Researcher: The target is a phospholipase C/D domain-containing protein from Clostridium: MINTHKIMAENIIKRANTKSIYLLNDKRFIWGNIKPDCAPKYKFKKHYFDESIEMIIDKIIYLSSLTLEDVYFDLTVGKFSEELGVICHFLCDFFCAPHYYRWEFKNTKAVKKHMAYENRLAKIAKEFKPLGIINTNVKSSNIEEFILELQKQYNGAVEFKNDLTFSYYVCDSVLNMILNNVFLNDKKVSKAI

The starting design is a 63-residue minibinder: QIAKLKKIIKGLKKKLKELIAADDPNDTDAMERLRLVLRLFARRYRAAKRAAGDGDDDDDDDF

Where do they meet?

Modeller: The structures and binding changes here are all computed, with no measurement to confirm them. The site is mostly helical, comprising target N17 to Y22 with L24; L68, E69, Y72 and F73; and N180, F183, D186, K188, V189 and I193.

On the binder's first helix, K4, L5 and I8 meet target F73, while L12, K15 and L19 lie near target I21 and Y22. Its second helix runs from A30, hydrogen-bonded to target T18, through R33, V37, L40 and F41 to R44, which forms salt bridges with target E69 and D186. Each trial modifies the incumbent, the best design so far, and is compared with it.

Researcher: Is there any binding benefit from L12F with L34A?

Modeller: None, the pair is a large predicted liability. Binder L12, on the first helix, rests against target Y22, which L34 on the second only grazes. The variant cannot be placed reliably, so its contacts are unknown. A bulkier ring might crowd Y22, or alanine might weaken the binder's own packing.

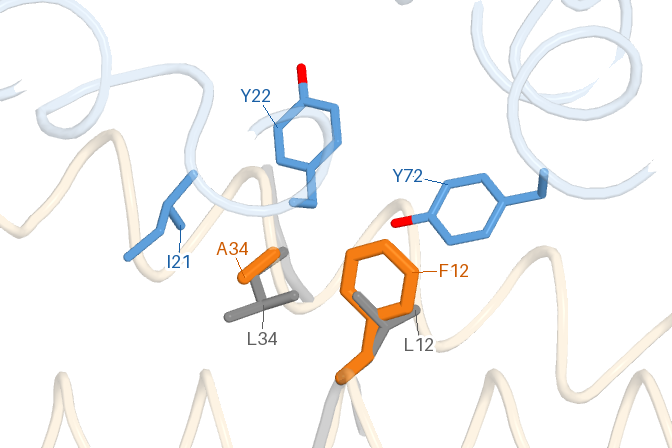
L12F and L34A, laid onto the incumbent's pose near target I21, Y22 and Y72, with old side chains gray, new ones orange and target residues blue. These views use one predicted model apiece and draw its polar contacts as dashes; some don't hold up in repeat predictions, and the text doesn't count them.

Researcher: Could L5A with L19K cost the binder some of its grip?

Modeller: Yes, the predicted grip loosens. Both sit on the first helix. Shortening binder L5 nearly removes its contact with target F73, while the new lysine still lies against target I21. Binder L34 gains packing with target Y22, but that may not repay the lost hydrophobic surface.

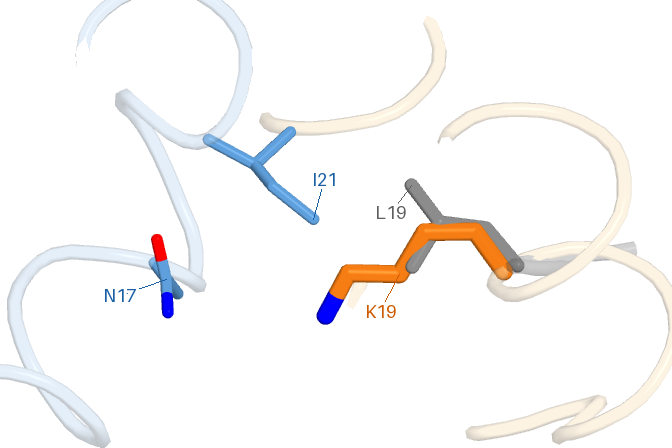
L19K beside target N17 and I21.

Researcher: Is L40F likely to harm binding?

Modeller: No, it is predicted to help, and the variant becomes the incumbent. On the second helix, leucine meets target K188, whereas phenylalanine meets L68 and D186. Binder V37 and F41 also gain contact with target L68, and binder L36 with target F183. The larger ring seems to seat this whole helix face better.

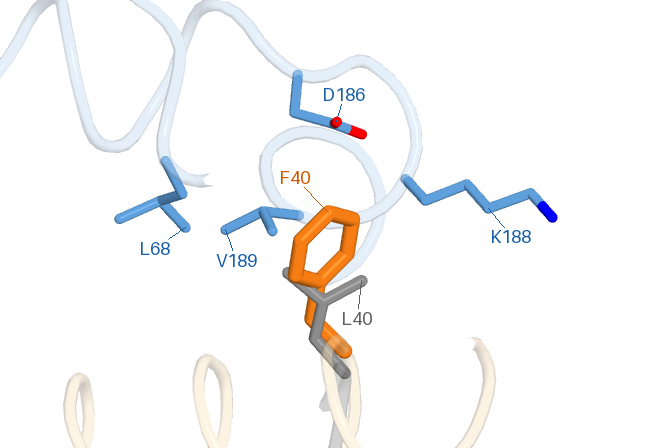
L40F among target L68, D186, K188 and V189.

Researcher: What happens to binding with E32R and R44K?

Modeller: Predicted binding increases, and both second-helix substitutions are carried forward. Binder position 32 has no persistent target contact either way. K44 keeps the salt bridge that R44 makes with target E69 and also packs against that glutamate, while binder L36 reaches target I193. Lysine may fit better, though the charge reversal at 32 could contribute indirectly.

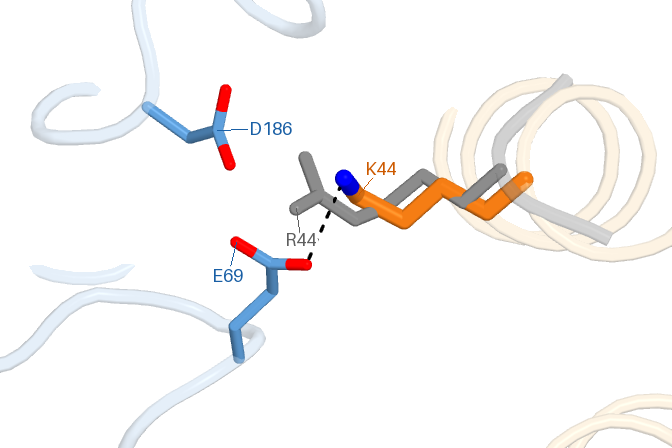
R44K with target E69 and D186.

Researcher: Does L12P bring any benefit?

Modeller: None, it is a severe predicted liability. Binder L12 leans on target Y22, and with proline no dependable binding arrangement emerges. Proline lacks the backbone amide hydrogen a helix needs, so it probably disrupts the first helix.

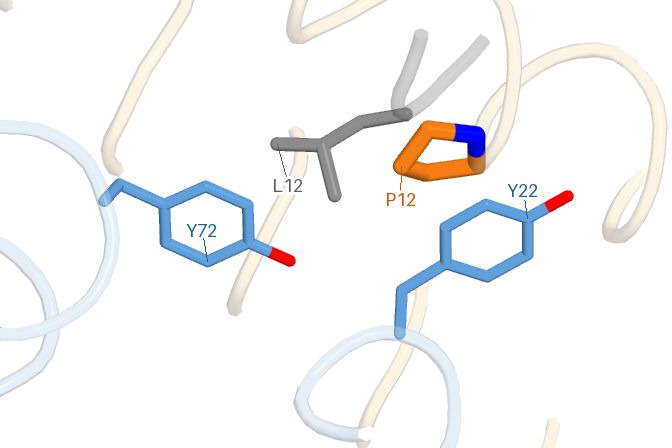
L12P near target Y22 and Y72.

Researcher: Could N26I with F40K loosen the grip?

Modeller: Yes, the modelled grip loosens greatly. Binder N26, early in the second helix, only brushes target T18, but F40 now nestles among target L68, E69, D186, K188 and V189. The variant's placement is uncertain. Putting a charge where the ring covers hydrophobic residues is the likelier cause, despite the nearby acids, although N26I could share the blame.

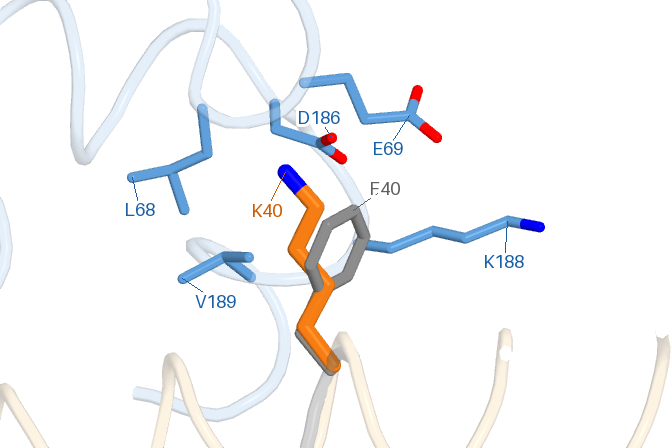
F40K, laid onto the incumbent's pose, with target L68, E69, D186, K188 and V189.

Researcher: Are D29E and L36I likely to be harmful?

Modeller: No, they are predicted to be beneficial together, and both join the incumbent. On the second helix, glutamate lies against target K19 just as aspartate does. Isoleucine keeps leucine's contact with target F183 but gives up I193. A longer acid might suit the positive lysine, but the contacts don't explain the gain.

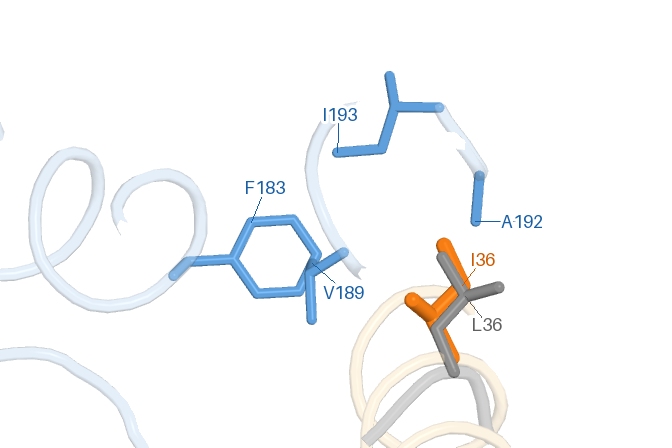
L36I with target F183, V189, A192 and I193.

Researcher: Suppose E29H and I36V go in. What happens to binding?

Modeller: Computed binding decreases, so E29 and I36 stay. Histidine still touches target K19, and valine adds target A192 and I193 to the F183 contact, but binder R33 loses its packing against K19. Removing a negative charge beside that lysine may outweigh the added contacts, though the two substitutions' effects cannot be separated.

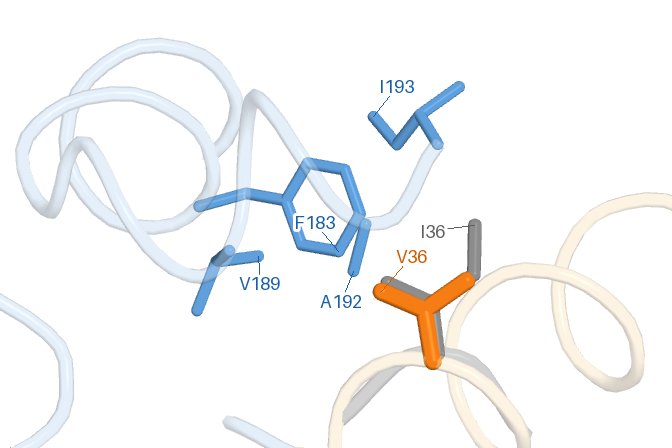
I36V with target F183, V189, A192 and I193.

Researcher: Any binding benefit from D58P?

Modeller: No predicted benefit or harm to speak of, so the incumbent stands. Neither residue at this binder loop position holds a target contact, and loops generally accommodate proline more readily than helices do.

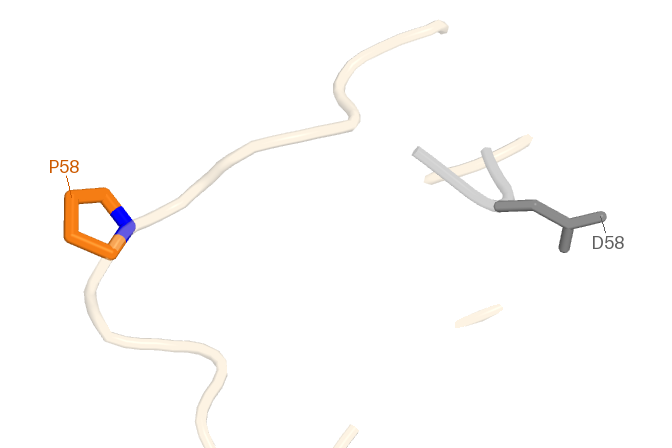
D58P, with the old binder laid onto the new pose and no target residue close enough to draw.

Researcher: Could R43D with G55P cost some grip?

Modeller: No, the expected grip stays much as before, and neither is kept. Binder R43, on the second helix, only skims target K188, and aspartate forms no lasting contact despite its complementary charge. Position 55, in a binder loop, stays uninvolved as either residue.

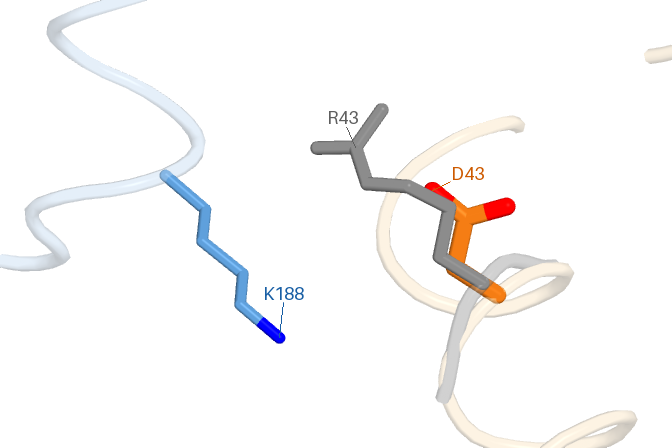
R43D near target K188.

Researcher: Is A30D likely to hurt binding?

Modeller: Yes, it is predicted to be very harmful. Binder A30, on the second helix, sits against target T18 and K19, with a backbone-to-backbone hydrogen bond to T18. Aspartate keeps the packing but loses the bond. Its larger, charged side chain probably prevents the backbones from approaching closely.

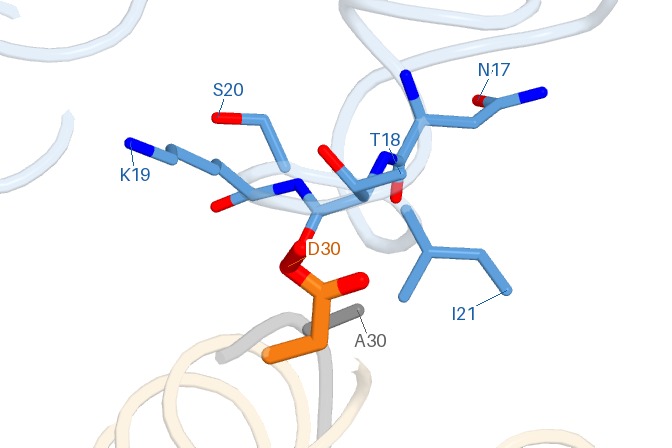
A30D beside target N17, T18, K19, S20 and I21.

Researcher: What does introducing N26D do to binding?

Modeller: Predicted binding stays about level, and the incumbent remains. Both asparagine and aspartate make only glancing contact with target T18, which suggests this end of the second helix is too peripheral for the added charge to matter.

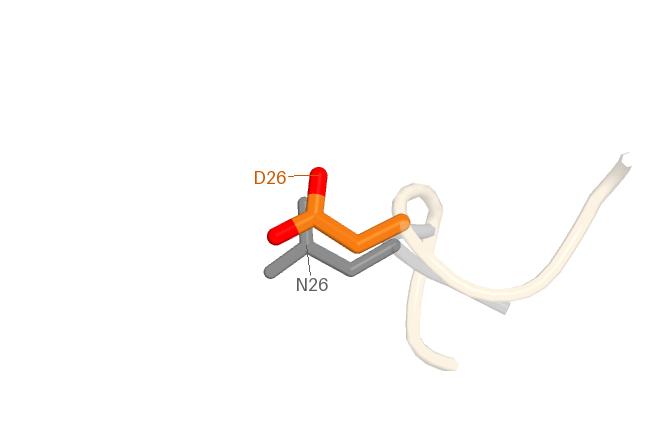
N26D, with no target residue near enough to show.

Researcher: Is anything gained from D61F?

Modeller: The prediction shows no real gain or loss, so D61 stays. This binder loop position has no stable target contact before or after. An aromatic ring presumably offers little without a surface to settle on.

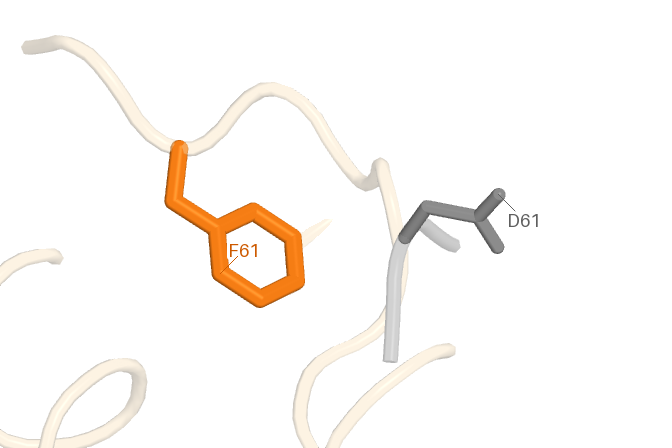
D61F, with the old binder laid onto the new pose and no target residue within drawing range.

Researcher: Could Q1N weaken the binder's hold?

Modeller: No, the modelled hold is essentially unchanged, and Q1 stays. At the binder's N-terminus, both amide side chains scarcely reach target F73, so there seems little to lose by shortening it.

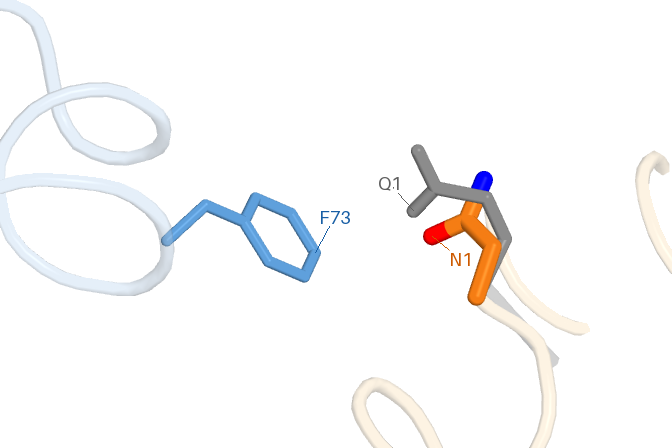
Q1N near target F73.

Researcher: Is F41W likely to be harmful?

Modeller: Yes, the predicted harm is large. Binder F41, on the second helix, lies against target L68 and Y72. Tryptophan keeps those and adds E69 and F73, but farther along the helix, binder A30 loses contact with target K19. The bigger ring may lever the helix out of its seat, so touching more of the target need not mean fitting better.

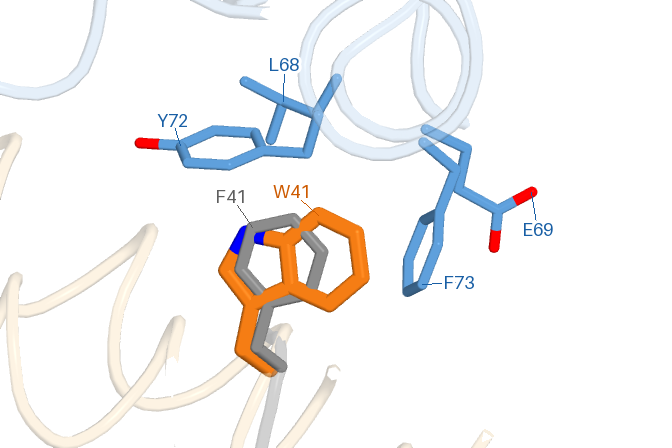
F41W among target L68, E69, Y72 and F73.

Researcher: If L12A and K44H go in together, what happens?

Modeller: Computed binding falls sharply, and the binder shifts. Alanine retains the contact with target Y22 and adds a backbone hydrogen bond to it. Histidine touches target E69 and F73 but lacks lysine's salt bridge. Binder G11 and L34 also engage target Y22, and binder R33 hydrogen-bonds to target S20, while binder K4 and L5 let go of F73. The new contacts apparently cannot replace the lost ones, and either substitution could drive the shift.

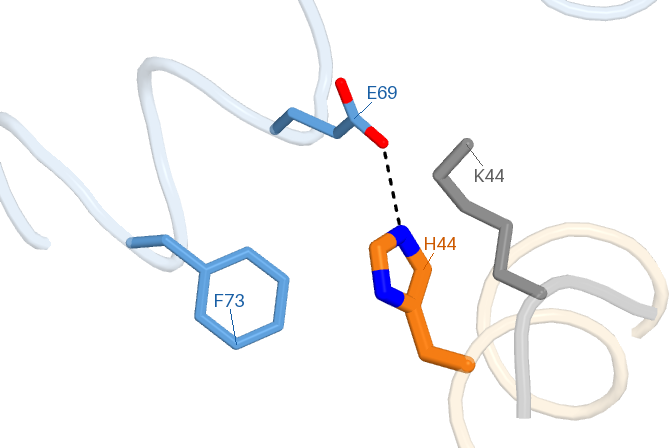
K44H with target E69 and F73.

Researcher: Any benefit from R33D with F41E?

Modeller: None, they are a major predicted liability. Binder R33 stretches along target K19, Y22 and F183 and hydrogen-bonds to N180, while binder F41 covers target L68 and Y72. With both acids on the second helix, no trustworthy complex emerges. Aspartate is probably too short to replace arginine, and glutamate poorly suited to a hydrophobic patch.

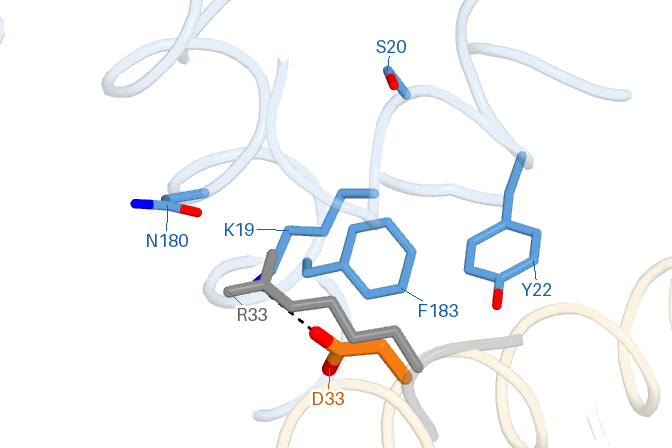
R33D with target K19, S20, Y22, N180 and F183.

Researcher: Could I8F with F41G cost the binder its grip?

Modeller: Yes, the predicted grip is far weaker. Binder I8, on the first helix, contacts target Y72 and F73, adjoining the L68 and Y72 patch under binder F41. How the variant sits is unresolved. Glycine removes a ring and tends to destabilize helices, while phenylalanine at 8 may crowd the target's aromatics.

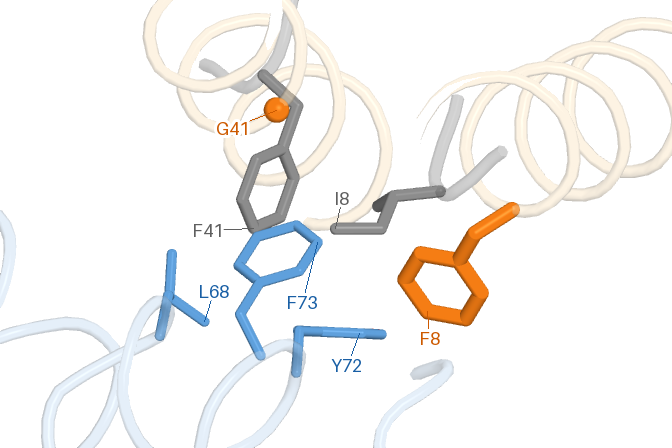
I8F and F41G with target L68, Y72 and F73.

Researcher: Which design is best overall?

Modeller: The one carrying D29E, E32R, L36I, L40F and R44K. It is predicted to bind far better than the start, with a confidently modelled interface: QIAKLKKIIKGLKKKLKELIAADDPNDTEAMRRLRIVLRFFARKYRAAKRAAGDGDDDDDDDF

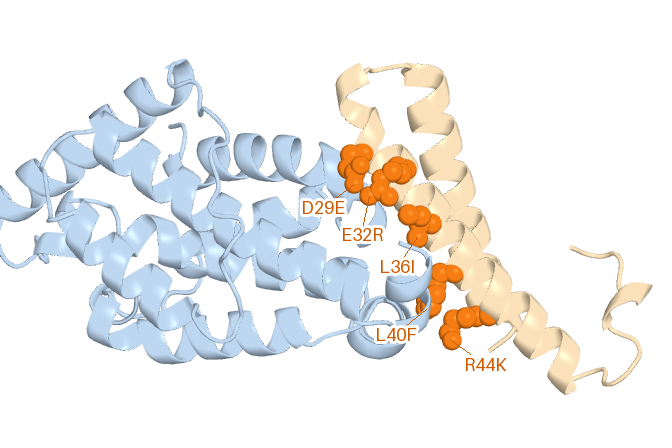
The final complex, with the target pale blue, the binder pale orange and side chains that differ from the start as orange spheres.

Researcher: What does this target want from a binder?

Modeller: The predictions favor a hydrophobic face across two helices, edged with complementary charges. At its centre, phenylalanines at binder 40 and 41 cover the region around target L68, with I36 and V37 against target F183. Binder L5, I8, L12 and L19 supply aliphatic contacts to target F73, Y72, Y22 and I21, and binder K4 hydrogen-bonds to the F73 backbone.

Around that face, they favor a small residue at 30 beside target T18, glutamate at 29 beside K19, a long arginine at 33 reaching N180, and lysine at 44 paired with E69. The preferences at 30, 40 and 41 rest on single substitutions; the others come mainly from paired changes or contacts alone.

They disfavor proline at 12, aspartate at 30, tryptophan at 41 and, less certainly, charged or much smaller residues in the hydrophobic face. The substitutions tried at the N-terminus and in the C-terminal loop make little predicted difference.